The target is cytochrome c from Pseudomonadota.

Target sequence: MRAGWLSASIALLMPTPVLAGTGDVGRQLYEQRCAICHGADLRGTGPLAHKSNPPTIDLTAPPFRRRLATYPGVIVASVVLRPNGDLIPRVLRENNVHIPPHRWTADDLRAVDAYIRGYLRQHR

Starting minibinder sequence: SEEERLLKRLESKLKKKGYPDVPKIMKMVKRILKQIKKKGKEEGESKEEITKFVSEVIKILIDEVDNSDN

Structure prediction before any mutation:
Amino acid sequence: MRAGWLSASIALLMPTPVLAGTGDVGRQLYEQRCAICHGADLRGTGPLAHKSNPPTIDLTAPPFRRRLATYPGVIVASVVLRPNGDLIPRVLRENNVHIPPHRWTADDLRAVDAYIRGYLRQHR
Amino acid sequence: SEEERLLKRLESKLKKKGYPDVPKIMKMVKRILKQIKKKGKEEGESKEEITKFVSEVIKILIDEVDNSDN
Repeated sequence: MRAGWLSASIALLMPTPVLAGTGDVGRQLYEQRCAICHGADLRGTGPLAHKSNPPTIDLTAPPFRRRLATYPGVIVASVVLRPNGDLIPRVLRENNVHIPPHRWTADDLRAVDAYIRGYLRQHR
Repeated sequence: SEEERLLKRLESKLKKKGYPDVPKIMKMVKRILKQIKKKGKEEGESKEEITKFVSEVIKILIDEVDNSDN
């Protein structure tokens, strides 16, 4: 087989890191930074859900779904403007929680937004 | 500016998709962008970094509107 065939085959046989990692990045960001309050199921059942102010909402419930349908940027604005879900450092220390600092990039915002919306579509 | 161009595009797409009360939505978007700019300055971001990030946020909003069922 010629080198040209191998070059084309290599590109096709190697799944792009984007396909393997894009859904994974959003899920990891959600698990690392959101699930402690919102839970793995997005229902607001995480171990610190009752410690947040305002109270942790159920992202799967109709009120939040209606907000997503009514306004653009609901998830993005919430993430950018509220580091660590508005938990204060005292609450985190008292519960032995360490969430590393994270500067949200546009790519990270797209990833976590896509993860949440994808989950909501799959769990109507 | 690029921000103004992107905001006009967002507004046009909101109207095309039938979102209610587009002027109110645009006012809320502009308020959020102002808060993002303020936060970027407080965190030591350059004007160029803030401008680029704001543009990317608006593009995310445009994509959300394009993919909406409204």

All structures and effects described here are predicted by a model, and none has been tested by experiment.

Binder residue I36, on helix 2, rests against the target's V80. What does the mutation I36F do?

Prediction: The mutant is far inferior by the score, and the starting design remains the parent sequence. The model cannot place the binder with confidence, perhaps because a rigid aromatic ring needs more room than isoleucine has beside V80.

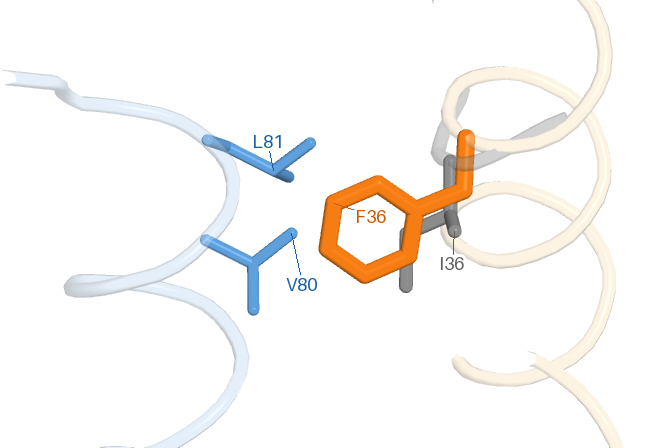
I36F is overlaid on the parent's pose near target V80 and L81, with the old side chain gray, the new one orange and target residues blue. The close-ups each come from a single predicted structure, whose polar contacts are dashed; the text follows the consensus of the predictions, so the two can differ.

E45, in a binder loop, lies against target R103 and forms a salt bridge with it. What happens when E45R reverses its charge?

Prediction: Predicted affinity is higher, and this mutant becomes the parent sequence. R45 still lies along R103, now with two positive charges close together. Arginines can stack, but the contacts do not explain why this outweighs a salt bridge.

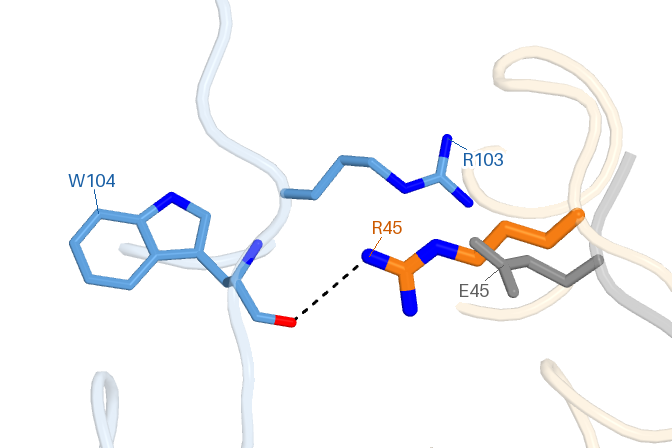
E45R is shown with target R103 and W104.

K39, on the binder's helix 2, touches target V80. How does K39Q fare?

Prediction: Predicted binding is much weaker, so lysine stays. No reliable complex emerges. Lysine's reach or positive charge may matter here, since glutamine is shorter and neutral.

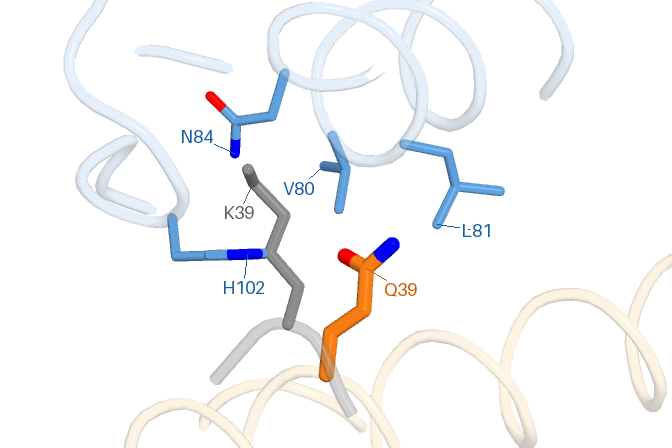
K39Q is shown with target V80, L81, N84 and H102.

F53, on the binder's helix 3, sits against target V80, T105 and L109. What is the effect of F53W?

Prediction: The modelled interaction gets much weaker, and the parent sequence is unchanged. The binder's placement becomes uncertain, possibly because tryptophan's double ring is too large for this patch.

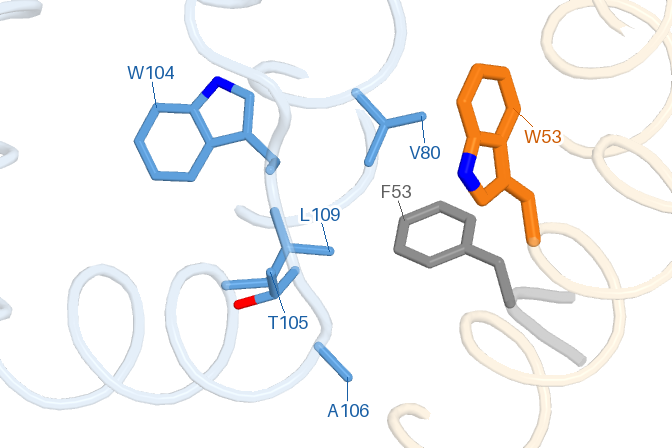
F53W appears among target V80, W104, T105, A106 and L109.

The binder's loop residue R45 lies against the like-charged target R103. What if R45F removes its charge?

Prediction: Predicted affinity is far lower, and R45 is retained. The model finds no dependable binding arrangement. Both glutamate and arginine do better here, which suggests a need for a flexible, polar side chain.

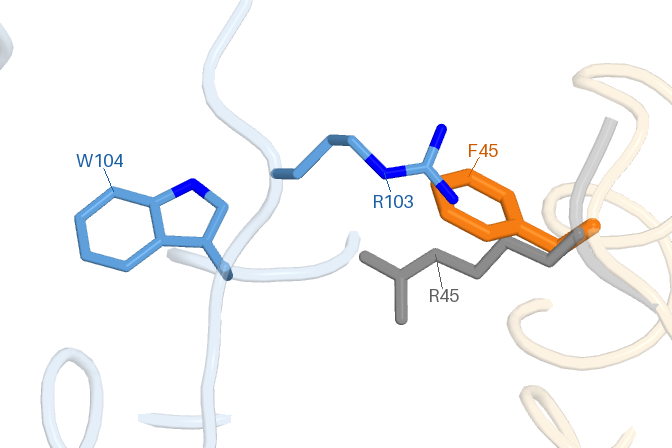
R45F is overlaid on the parent's pose beside target R103 and W104.

V65, on the binder's helix 3, only grazes target P72 in the parent sequence. What comes of V65I?

Prediction: This mutant is far inferior by the score and is set aside. It has no trustworthy bound structure, so the contacts cannot explain why one extra carbon costs so much.

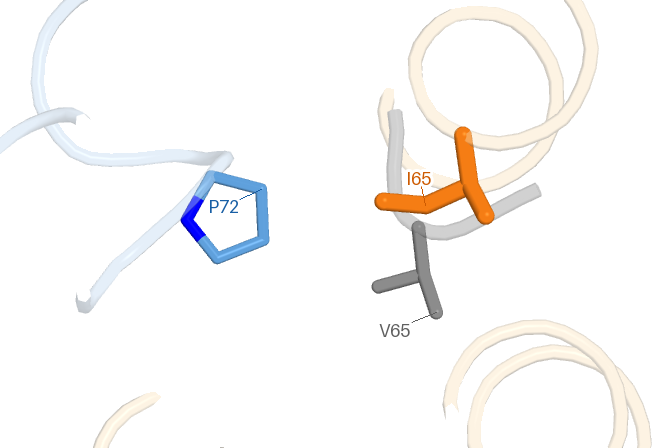
V65I is shown beside target P72.

Q35, on the binder's helix 2, leans on target L81. How does Q35T compare?

Prediction: The modelled interaction gets stronger, and Q35T joins the parent sequence. T35 touches both V80 and L81, and its short, methyl-bearing side chain probably suits this hydrophobic pair. Elsewhere, binder Y19 gains contact with target Y71 and P72, and binder I32 with V80. Binder I36 loses L81, while K39 and F53 lose their packing against V80, so the benefit may reflect a broader resettling.

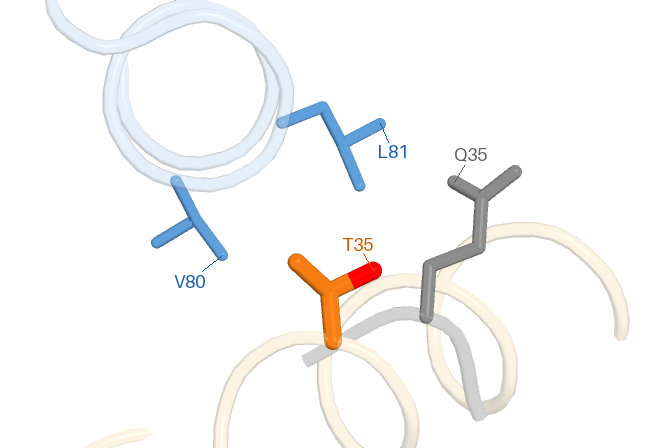
Q35T is shown with target V80 and L81.

On the binder's helix 3, I60 contacts target A106 and R110, while L61 just brushes target G73. What do I60F and L61I do together?

Prediction: Predicted binding is stronger, and both mutations are carried forward. F60 spans target V76, L109, R110 and D113, and I61 meets target P72. Binder M28 and I32 also gain target A77 and V76, respectively. Fuller hydrophobic packing is a likely reason, though neither mutation can be credited separately.

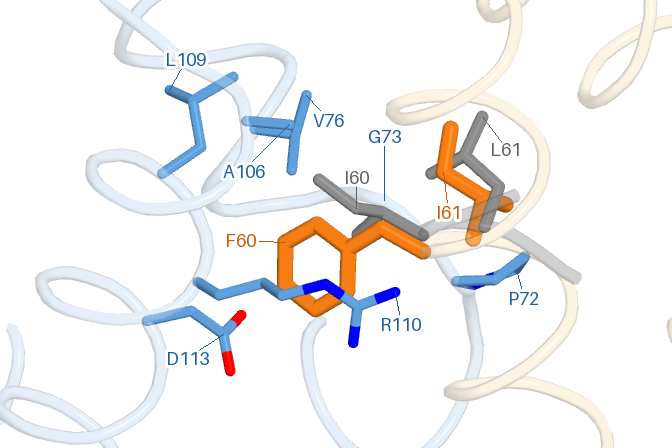
I60F and L61I are shown with target P72, G73, V76, A106, L109, R110 and D113.

Binder F53 now nestles against target W104, T105, A106 and L109. What does F53I change?

Prediction: Predicted affinity is lower, so F53 stays. I53 makes only glancing contact with W104 and A106. Binder K24 gains packing and a hydrogen bond with target Y71, and binder I36 reaches target V80, but binder Y19 loses Y71 and binder P20 loses target T70 and Y71. Phenylalanine seems to fill a space that isoleucine underfills and tryptophan overfills.

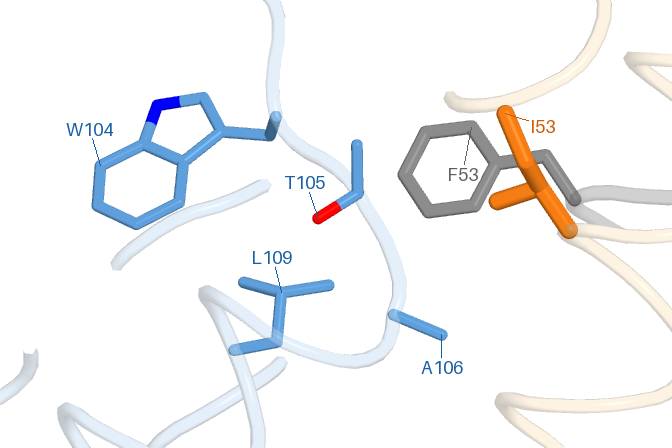
F53I appears among target W104, T105, A106 and L109.

Binder M28, on helix 2, touches target A77, and binder E56, on helix 3, touches target A106. What follows from M28Q with E56I?

Prediction: The modelled interaction gets much weaker, and neither mutation is kept. The binder shifts: Q28 only skims target Y71, while I56 still meets A106. Binder I36 gains target V80, but binder Y19 and P20 lose target T70, and P20 also loses Y71. A polar amide may suit the surface at A77 poorly, although E56I could also be responsible.

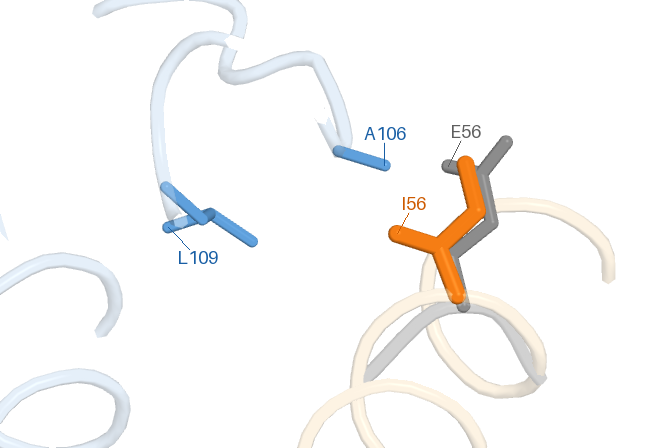
E56I is shown near target A106 and L109, with the parent binder overlaid on the new pose.

Binder F60 covers target V76, L109, R110 and D113, and binder D63, on the same helix, forms a salt bridge with R110. How do F60Y and D63P fare as a pair?

Prediction: The mutant is inferior by the score, and the parent sequence stands. Y60 adds a hydrogen bond to D113 but loses L109, and P63 makes no consistent target contact. The lost salt bridge, proline's strain on a helix or the reduced packing could each contribute.

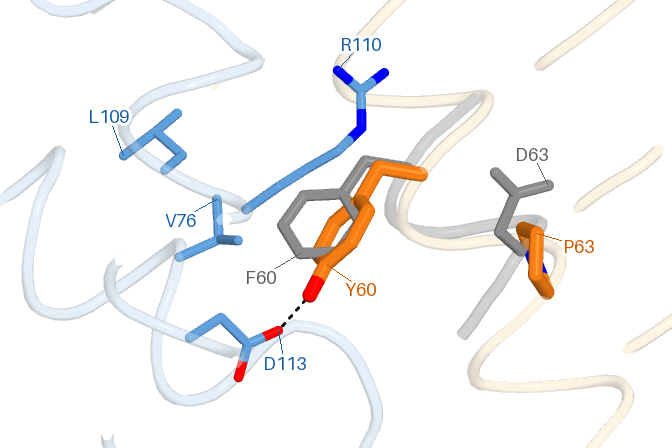
F60Y and D63P are shown with target V76, L109, R110 and D113.

On the binder's helix 2, R31 rests on target L81, and K39 now hydrogen-bonds to the backbone of target V80. What results from R31Q plus K39N?

Prediction: Predicted binding is far weaker, and both mutations are dropped. The model cannot settle on a complex. Asparagine may be too short to reach that backbone, which would fit the K39Q result, but the share due to R31Q is unknown.

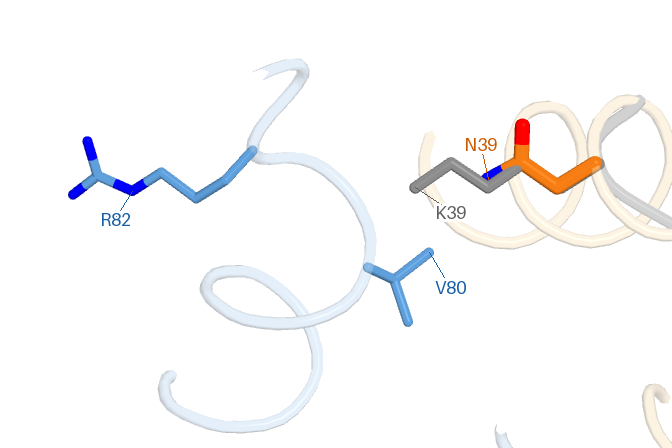
K39N is overlaid on the parent's pose near target V80 and R82.

Binder D63 pairs its negative charge with target R110. What does D63Y do?

Prediction: Predicted affinity is much lower, so D63 remains. The mutant cannot be positioned reliably. Tyrosine, like proline, removes the charge, which suggests that the salt bridge matters.

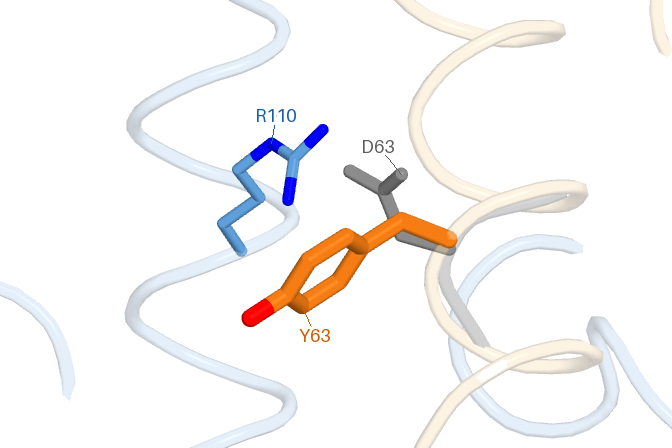
D63Y is overlaid on the parent's pose beside target R110.

Y19, in a binder loop, lies across target T70, Y71 and P72. What happens when Y19F removes its hydroxyl?

Prediction: Predicted binding is about the same, and the parent sequence keeps Y19. F19 touches only P72, so the other contacts at this position seem to add little.

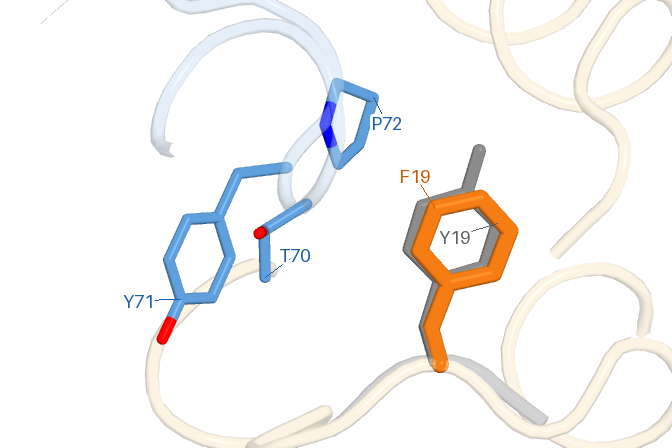
Y19F is shown with target T70, Y71 and P72.

Binder E43, on helix 2, meets target R103 through packing and a backbone hydrogen bond, while binder K59, on helix 3, scarcely reaches target R110. What is the effect of E43G with K59E?

Prediction: The modelled interaction is essentially unchanged, and the mutations are not adopted. G43 keeps the backbone hydrogen bond without the packing, and E59 stays at the fringe of R110. Both side chains may matter little, unless their effects cancel.

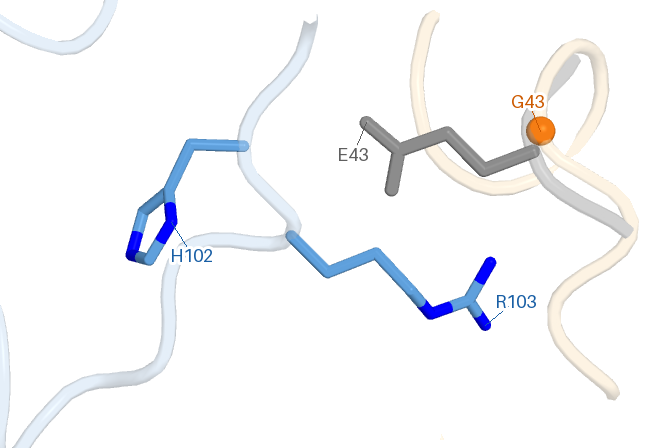
E43G is shown with target H102 and R103.

P20, in a binder loop, sits against target T70 and Y71. How does P20Y compare?

Prediction: Predicted affinity is lower, and P20 stays. Y20 finds no lasting contact with the target, and its neighbour Y19 loses T70. Proline's compact, rigid ring probably holds this loop in a shape that fits.

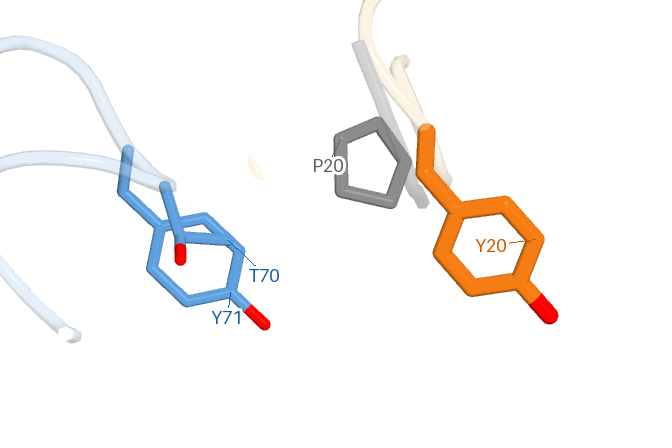
P20Y is shown with target T70 and Y71.

The best design overall carries Q35T, E45R, I60F and L61I. It is far superior to the start by the score, and its interface is predicted with confidence.

Final sequence: SEEERLLKRLESKLKKKGYPDVPKIMKMVKRILKTIKKKGKEEGRSKEEITKFVSEVIKFIIDEVDNSDN

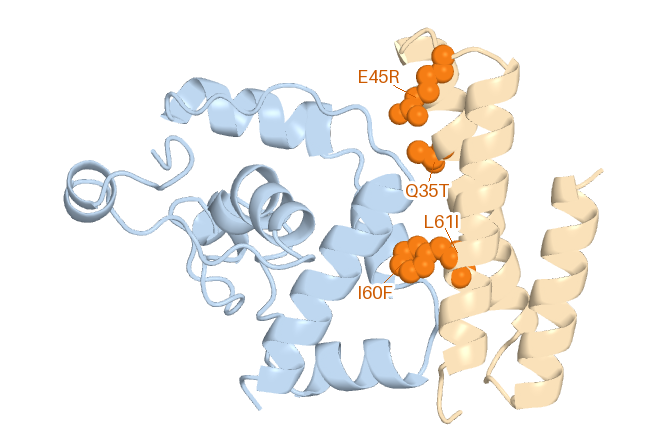
The final complex is shown with the target pale blue, the binder pale orange and the side chains that differ from the start as orange spheres.

What does this target want from a binder?

The predictions favor closely sized, mostly hydrophobic side chains at the centre of the interface. On binder helix 2, M28, I32 and a small T35 cover target V76, A77, V80 and L81. On helix 3, phenylalanines at 53 and 60 share target L109, with F60 favored in combination with I61. Binder L14, Y19, I25, I61 and V65 gather around target P72, beside a proline at binder position 20. Either tyrosine or phenylalanine serves at 19.

Around this centre, the predictions favor charged binder residues. K39 and R45 hydrogen-bond to the target backbone at V80 and W104, respectively, and D63 and E64 form salt bridges with target R110 and R117.

The predictions argue against enlarging binder I36, F53 or V65, shrinking F53, replacing K39 with a neutral amide, or placing aromatic rings at 20, 45 or 63. They also disfavor the pairs M28Q with E56I and F60Y with D63P.